# Editing a nanobody against a HicB family antitoxin

The target was a HicB family antitoxin from a type II toxin-antitoxin system.

Target sequence: MVDQYSIRIHIEEVENGQYLATSDEIPGLIAQGRTIEEAMEIAHDVARRLLESYKEHGDPLPDGLRRAKPGIDLDIAVTA

Starting nanobody (the binder), numbered sequentially along the chain: QVQLVESGGGSVQAGGSLRLSCAASGSNFIILKIGWYRQAPGKQRELVAAIILGAEPNYADFVKGRFTISRDNAKNTVYLQMNSLKPEDTAVYYCKALILRLGEHFGSGDYWGQGTQVTVSS

Structure prediction before any mutation:
């Protein structure tokens, strides 16, 4: 069975016009990409890998981690 | 490309100590997690100890109190101090890291070292 979590990501533009993604909810979550979309994709992959690591080690998940809700509303960034 | 190189393995008498090192080389990366796994002949590879960036070290139950993992960020190196060694600790020890790549090759991935043999004689 797969548990699903909601994770808040902060994305900001940094030097070189690239985008840095971070999260206060998962220690070690850092990702960077050339677009907001790429940074989000990489952040999602890093988050998944870190959560798998906690489970593999038998560690408790990070404090404040929230289970995903049945429905969500999102604002998305689009490059045009 | 990122490479992990283990060192510090060898033969020791029961009750002795060894210090393993895992050095990460390359450019444009961040280590998000790094740790040690071991595999004895005929057994499955198992976690020994690991550090996630920004978190306290984690240890397998069988290691408790005998091994200490530490990280030197300036050298991109992680150490495993192994004390009070037992014949049951005989295995190939592997370094594994979750690496965030930066620059033109953005992404994350797991990297393994080649392994270093630890042999503990009774």
């Amino acid at each position: 069975m797969v548990d699903q979590y909601s994770i808040r990501i902060h994305i900001e533009e940094v030097e070189n016009g690239q985008y840095l993604a971070t999260s206060d909810e998962i220690p070690g979550l850092i990702a960077q990409g050339r677009t907001i979309e790429e940074a989000m994709e990489i952040a999602h992959d890093v988050a998944r890998r870190l959560l798998e690591s906690y489970k593999e080690h038998g560690d408790p998940l990070p404090d404040g981690l929230r289970r995903a809700k049945p429905g969500i509303d999102l604002d998305i960034a689009v490059t045009a | 490309q990122v490479q992990l190189v283990e060192s510090g393995g060898g033969s020791v008498q029961a009750g002795g100590s060894l210090r393993l090192s895992c050095a990460a080389s390359g450019s444009n990366f961040i280590i998000l997690k790094i740790g040690w796994y071991r595999q004895a002949p005929g057994k499955q590879r198992e976690l020994v100890a690991a550090i996630i960036l920004g978190a306290e070290p984690n240890y397998a139950d069988f290691v408790k109190g005998r091994f200490t993992i530490s990280r030197d960020n300036a050298k991109n190196t992680v150490y495993l101090q192994m004390n009070s060694l037992k014949p049951e600790d005989t295995a190939v020890y592997y370094c594994k890291a979750l690496i965030l790549r930066l620059g033109e090759h953005f992404g994350s991935g797991d990297y393994w070292g080649q392994g270093t043999q630890v042999t503990v004689s009774s």

All structures and effects reported here were computed, not measured, and rest on a predictive model's assessment of the interface.

1. The first variant combined E104G, F106L and S108N in the binder's CDR3 and ranked worse than the starting nanobody. Neither sequence could be placed reliably on the target, so no contact explained the difference. The start remained the working design.

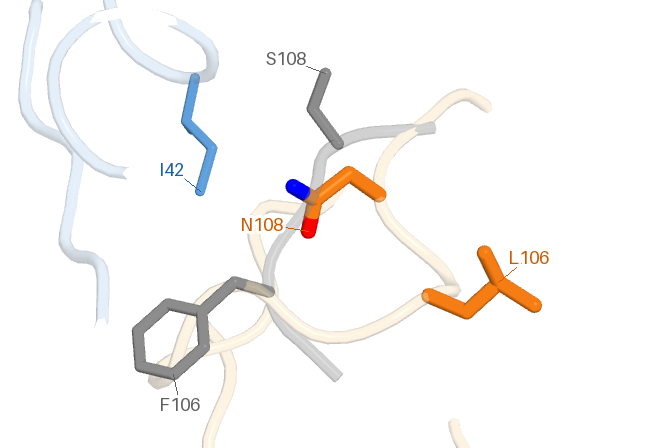
F106L and S108N near target Ile42, with the old binder laid onto the new pose and, as in all close-ups, old side chains gray, new ones orange and target residues blue. These views use one predicted model apiece and draw its polar contacts as dashes; the text counts only contacts that most of the models share.

2. With L32N in CDR1, predicted binding was weaker. A hydrophobic side chain became an amide capable of hydrogen bonding, but the model found no dependable placement in which to identify a partner.

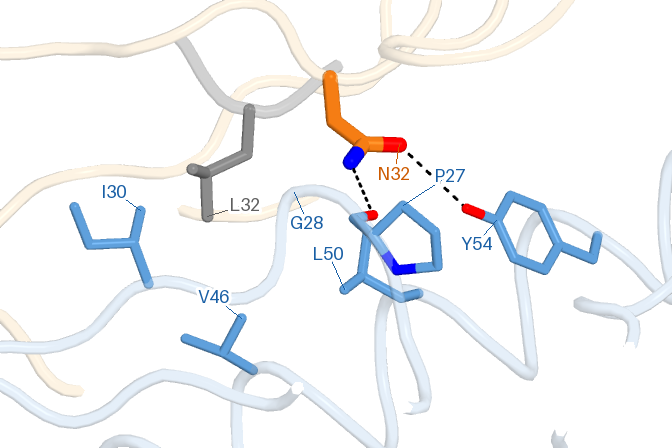
L32N with target Pro27, Gly28, Ile30, Val46, Leu50 and Tyr54.

3. K33R in CDR1, with G103E and D110L in CDR3, was predicted to impair binding. Binder position 33 kept its positive charge while CDR3 gained one acid and lost another. The binding mode stayed unresolved.

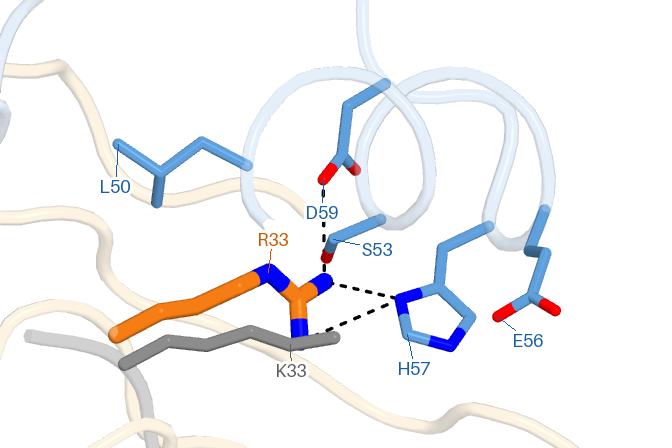
K33R with target Leu50, Ser53, Glu56, His57 and Asp59.

4. The CDR3 edits L98A, S108L and D110G had a negative predicted effect. They shortened two side chains and made a third larger and hydrophobic, again without yielding trustworthy contacts.

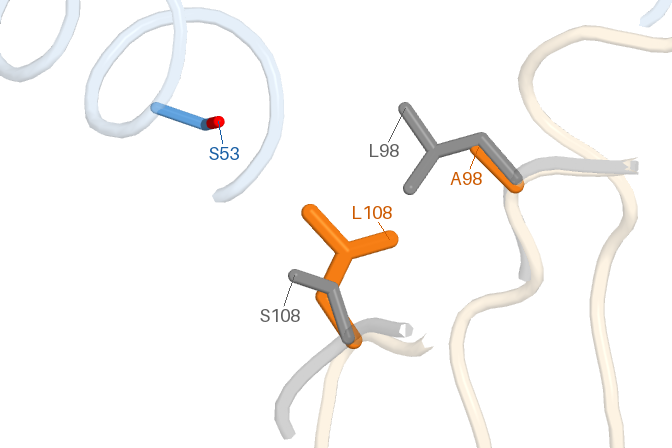
S108L and L98A with target Ser53, the old binder laid onto the new pose.

5. L100V, also in CDR3, ranked worse. Valine is one carbon smaller than leucine and branches closer to the backbone, but the uncertain structures could not show why this mattered.

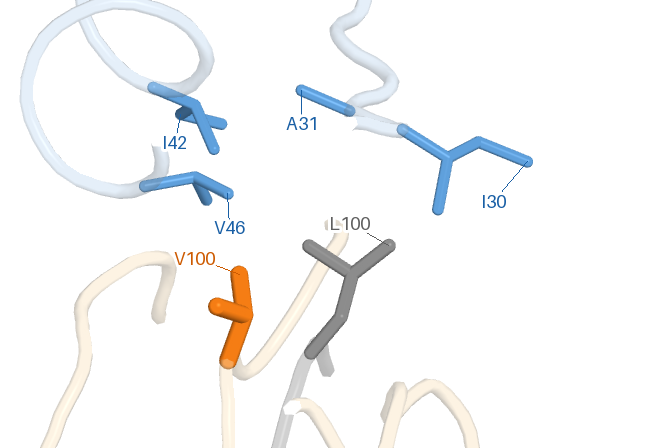
L100V with target Ile30, Ala31, Ile42 and Val46.

6. The modelled interaction became weaker with N58M in CDR2 and L98H and D110L in CDR3. This variant also lacked a credible position on the target, and the working design was still the original sequence.

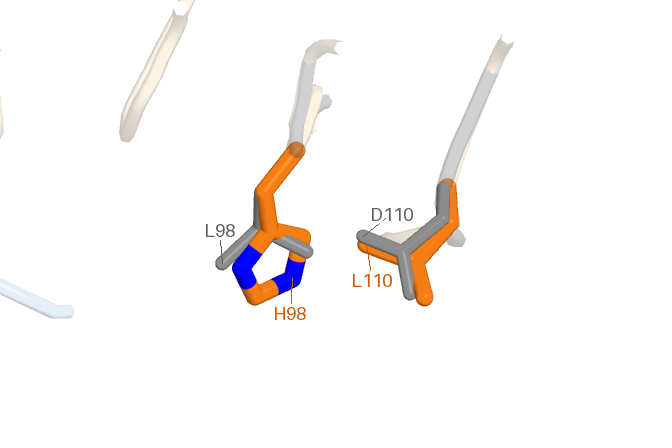
L98H and D110L, the old binder laid onto the new pose, with no target residue close enough to draw.

7. K33E in CDR1, together with F106P and D110Y in CDR3, made predicted binding far stronger, and a defined complex emerged. Binder Glu33 hydrogen-bonded to target Ser53 and His57, which can donate to a carboxylate. The ring of binder Pro106 rested against target Arg34 and Ile42, and may also have stiffened CDR3. Binder Tyr110 lay against target Arg49, a common pairing for an aromatic ring, and hydrogen-bonded to its backbone. No one edit could be credited, and all three entered the working design.

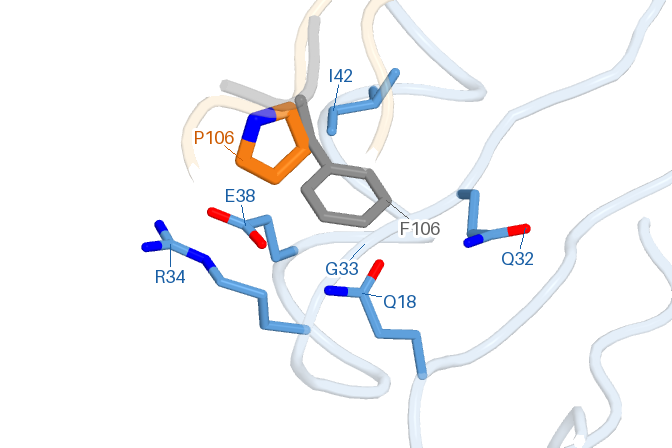
F106P with target Gln18, Gln32, Gly33, Arg34, Glu38 and Ile42.

8. L53T and G54L in CDR2, combined with Y110G, were predicted to impair binding. Binder Thr53 still touched target Gly28 but lacked the backbone hydrogen bond of Leu53. Binder Leu54 covered more of target Pro27 and Gly28 than glycine had, whereas Gly110 gave up the contact with target Arg49. The pose shifted, separating binder Leu98, Leu100 and Gly103 from target Leu50, Ala31 and Gln18, respectively. These losses apparently outweighed new contacts elsewhere, and the edits were dropped.

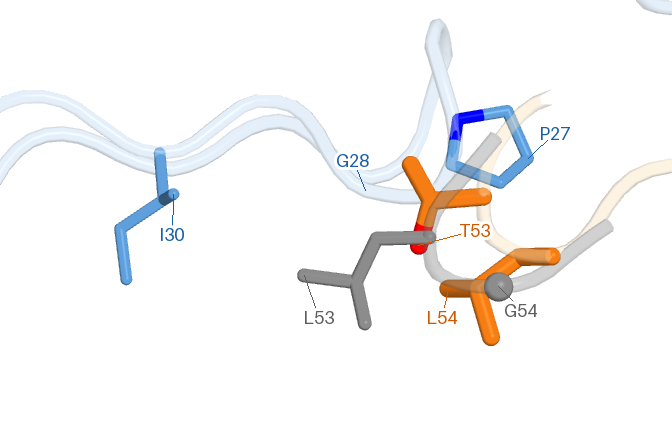
L53T and G54L with target Pro27, Gly28 and Ile30.

9. A variant carrying I52S and L53F in CDR2, plus L100Y, ranked worse. At binder position 52, serine exchanged contact with target His57 for a hydrogen bond to Ser53. Binder Phe53 made its backbone hydrogen bond to target Tyr54 instead of Gly28. Binder Tyr100 bonded to the backbone of target Ile30 and met Val46, where leucine had rested on Ile30 and Ala31. The binder moved and lost further packing on target His57 and Leu50, suggesting that the new polar contacts came at the expense of fit.

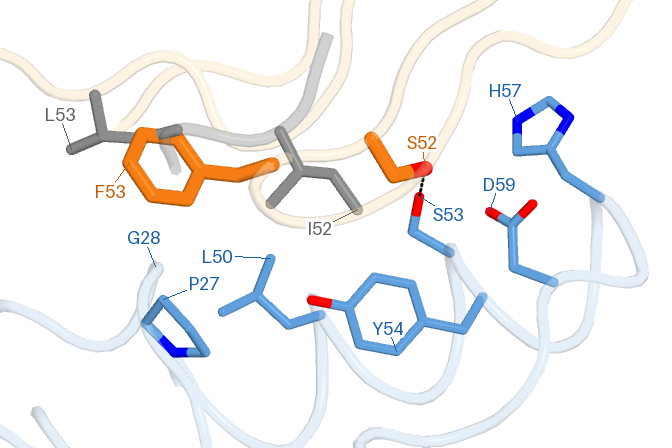
L53F and I52S with target Pro27, Gly28, Ser53, Tyr54 and His57.

10. L98E alone made predicted binding far weaker. Binder Leu98 had nestled against target Arg49 and Leu50, and with glutamate the complex was no longer well defined. Despite the nearby positive charge, this spot probably called for a hydrophobic group to cover Leu50 and the aliphatic stem of Arg49.

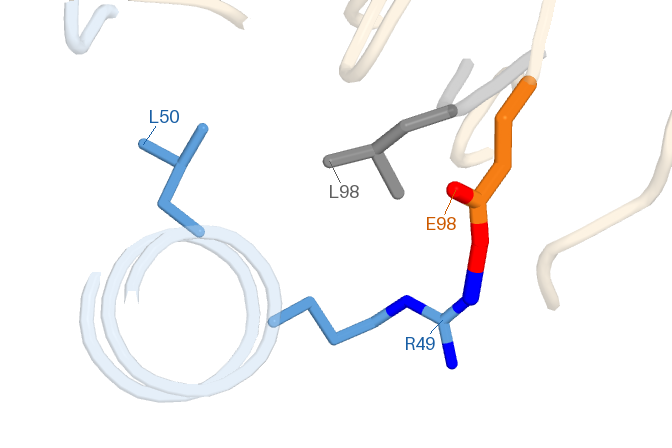
L98E with target Arg49 and Leu50.

11. For L32Y with the CDR2 edits G54E and A55P, the predicted effect was strongly negative. Binder Leu32 had contacted target Val46, while Gly54 and Ala55 only grazed target Pro27 and Tyr54. The variant had no reliable placement. Crowding by tyrosine or restriction of the CDR2 backbone could have been responsible.

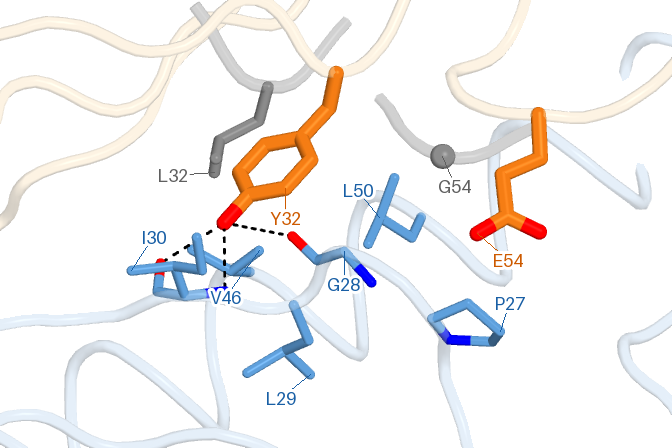
L32Y and G54E with target Pro27, Gly28, Ile30, Val46 and Leu50.

12. A50S and L53K in CDR2, with L100W, ranked far worse. Binder Ala50 had been at the edge of target His57, Leu53 against Gly28, and Leu100 against Ile30 and Ala31. The model could no longer settle on a complex, perhaps because a charge and a bulky indole had replaced two well-seated leucines.

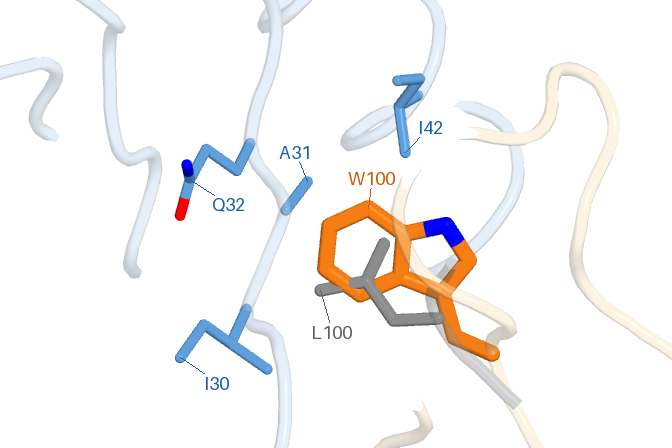
L100W with target Ile30, Ala31, Gln32 and Ile42.

13. The modelled interaction became much weaker with E33S, L98N and P106G, and the binding mode was again uncertain. The edits removed the binder carboxylate that reached target Ser53 and His57, the leucine on Arg49 and Leu50, and the proline on Arg34 and Ile42. Their separate costs could not be resolved.

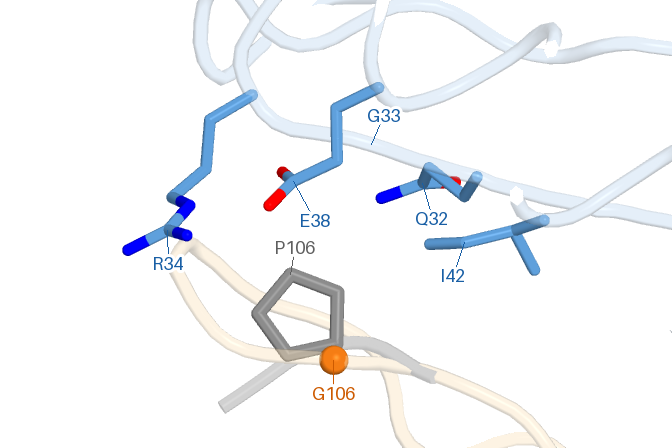
P106G with target Gly33, Arg34, Glu38 and Ile42, the variant laid onto the earlier design's pose.

14. L32N, A50S and S108A together were predicted to improve binding. Where leucine had touched target Val46, the amide of binder Asn32 hydrogen-bonded to the backbone of target Gly28 and Ile30. The hydroxyl of binder Ser50 bonded to target His57, which binder Glu33 released, and binder Ile52 gained packing on target Pro27 and Leu50. These gains apparently offset the hydrogen bonds to target Asp45 and Arg49 lost with binder Ser108. All three edits joined the working design, although L32N and A50S had each appeared in a poorer variant before.

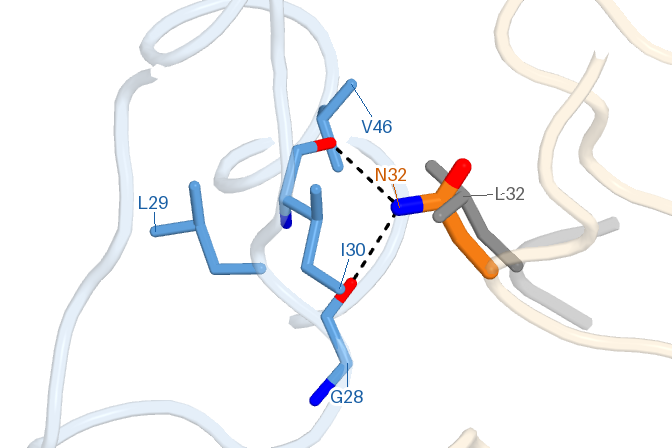
L32N with target Gly28, Leu29, Ile30 and Val46.

15. With I30L in CDR1, L100W and Y110I, predicted binding was far weaker, and no dependable complex remained. Binder Ile30 had only brushed target Ile30, so the likelier causes were excess bulk against target Ile30 and Ala31, or removal of the aromatic ring from target Arg49. Both variants with tryptophan at binder position 100 had fared very poorly, though neither isolated it.

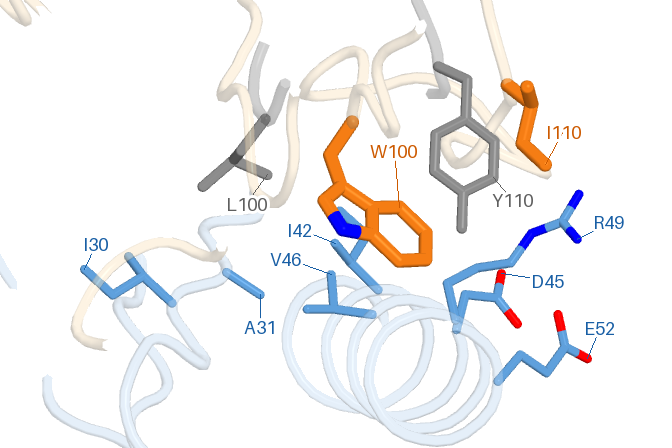
L100W and Y110I with target Ile30, Ala31, Ile42, Val46 and Arg49.

16. N28S in CDR1, the reversal N32L and N58R left predicted binding essentially unchanged. Binder position 28 had no lasting contact in either form, and Leu32 traded the hydrogen bonds to the target backbone for packing on Val46. Binder Arg58 kept asparagine's contacts with target His57 and Asp59, reached Tyr54 and formed a salt bridge with Asp59. Gains and losses may have cancelled, and the working design was retained.

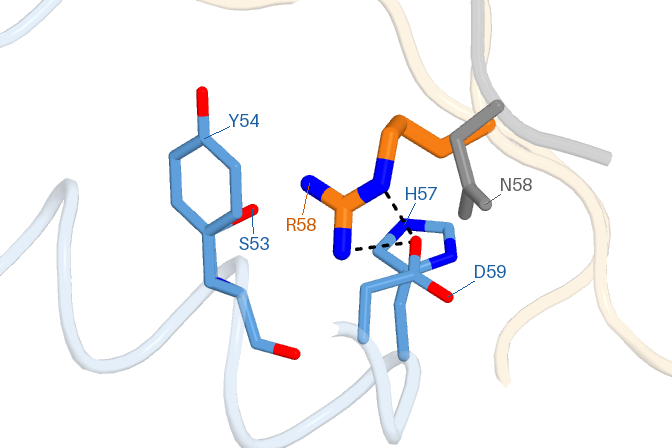
N58R with target Ser53, Tyr54, His57 and Asp59.

17. The combination of G54V, N58Y and Y110D had a negative predicted effect. Binder Val54 pressed on target Pro27, while binder Ile52 lost that contact. Binder Tyr58 kept target His57 but not Asp59, and binder Asp110 replaced ring packing on target Arg49 with a salt bridge. That charge pair and new framework contacts with target Glu56 were apparently insufficient compensation.

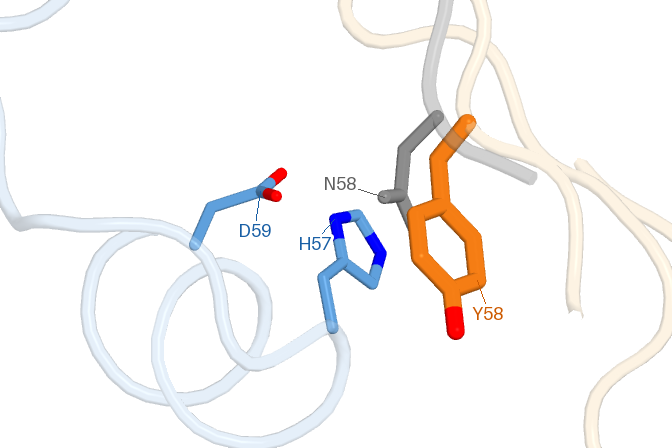
N58Y with target His57 and Asp59.

18. L100V, applied alone to the current working design, made predicted binding stronger and was carried forward. Binder Leu100 had contacted target Ile30 and Ala31, whereas valine sat against Ala31 and Ile42; binder Leu53 also left target Ile30. The compact side chain probably fitted this hydrophobic patch better. The same edit had ranked worse in variant 5, so its benefit seemed to depend on the interface established since.

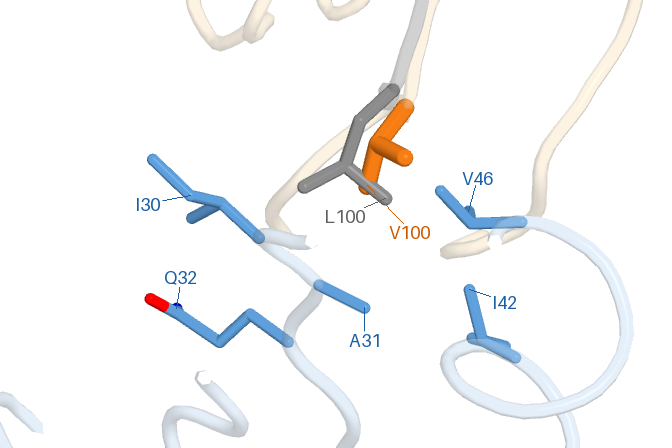
L100V with target Ile30, Ala31, Gln32, Ile42 and Val46.

19. G54I ranked far worse and was not kept. Binder Ile54 made fuller contact with target Pro27 than glycine had, and binder Leu53 regained target Ile30, so the contacts did not explain the decline. Every variant replacing binder Gly54 had ranked worse, which suggested that CDR2 needed a backbone conformation most accessible to glycine.

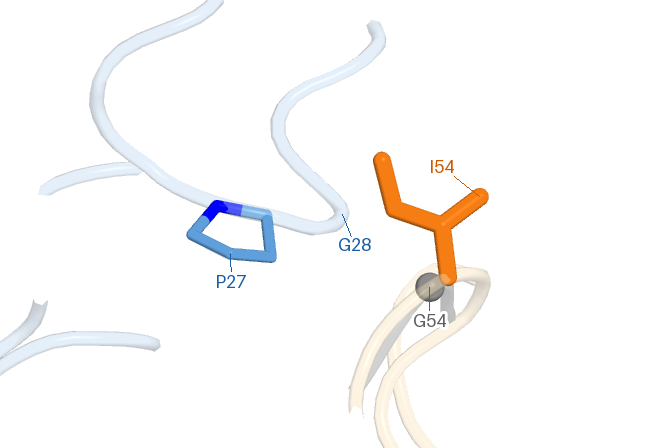
G54I with target Pro27 and Gly28.

The best design was variant 18, carrying L32N, K33E, A50S, L100V, F106P, S108A and D110Y. It ranked far better than the start, and its predicted interface was moderately confident.

Final sequence: QVQLVESGGGSVQAGGSLRLSCAASGSNFIINEIGWYRQAPGKQRELVASIILGAEPNYADFVKGRFTISRDNAKNTVYLQMNSLKPEDTAVYYCKALIVRLGEHPGAGYYWGQGTQVTVSS

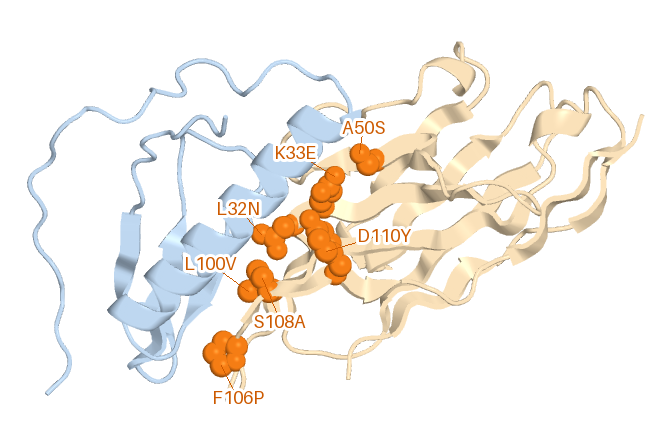
The final complex, with the target pale blue, the binder pale orange and side chains that differ from the start as orange spheres.

The predictions favored a binder that covered the target's helical face and neighboring strands with modestly sized nonpolar side chains. Single edits gave the clearest support for Leu98 against target Arg49 and Leu50 and, once the interface was established, Val100 against target Ala31 and Ile42. Combined edits supported Pro106 on target Gly33, Arg34 and Glu38, and aromatic Tyr110 on target Arg49. In CDR2, hydrophobic Ile52 covered target Pro27, Leu50 and Tyr54, beside a backbone hydrogen bond from binder Leu53 to target Gly28.

Around this packing, the best design supplied polar partners: Glu33 for target Ser53, Ser50 for His57, Asn58 for Asp59, Tyr37 for Glu56, and Asn32 for the backbone of Gly28 and Ile30, though leucine at 32 was tolerated alongside other edits. The predictions argued against an acid at binder position 98 and against replacing Gly54 and, less directly, against large aromatics at 100 or losing the tyrosine at 110. Neither variant that added a salt bridge ranked better, so the model favored preserving fit over simply adding contacts.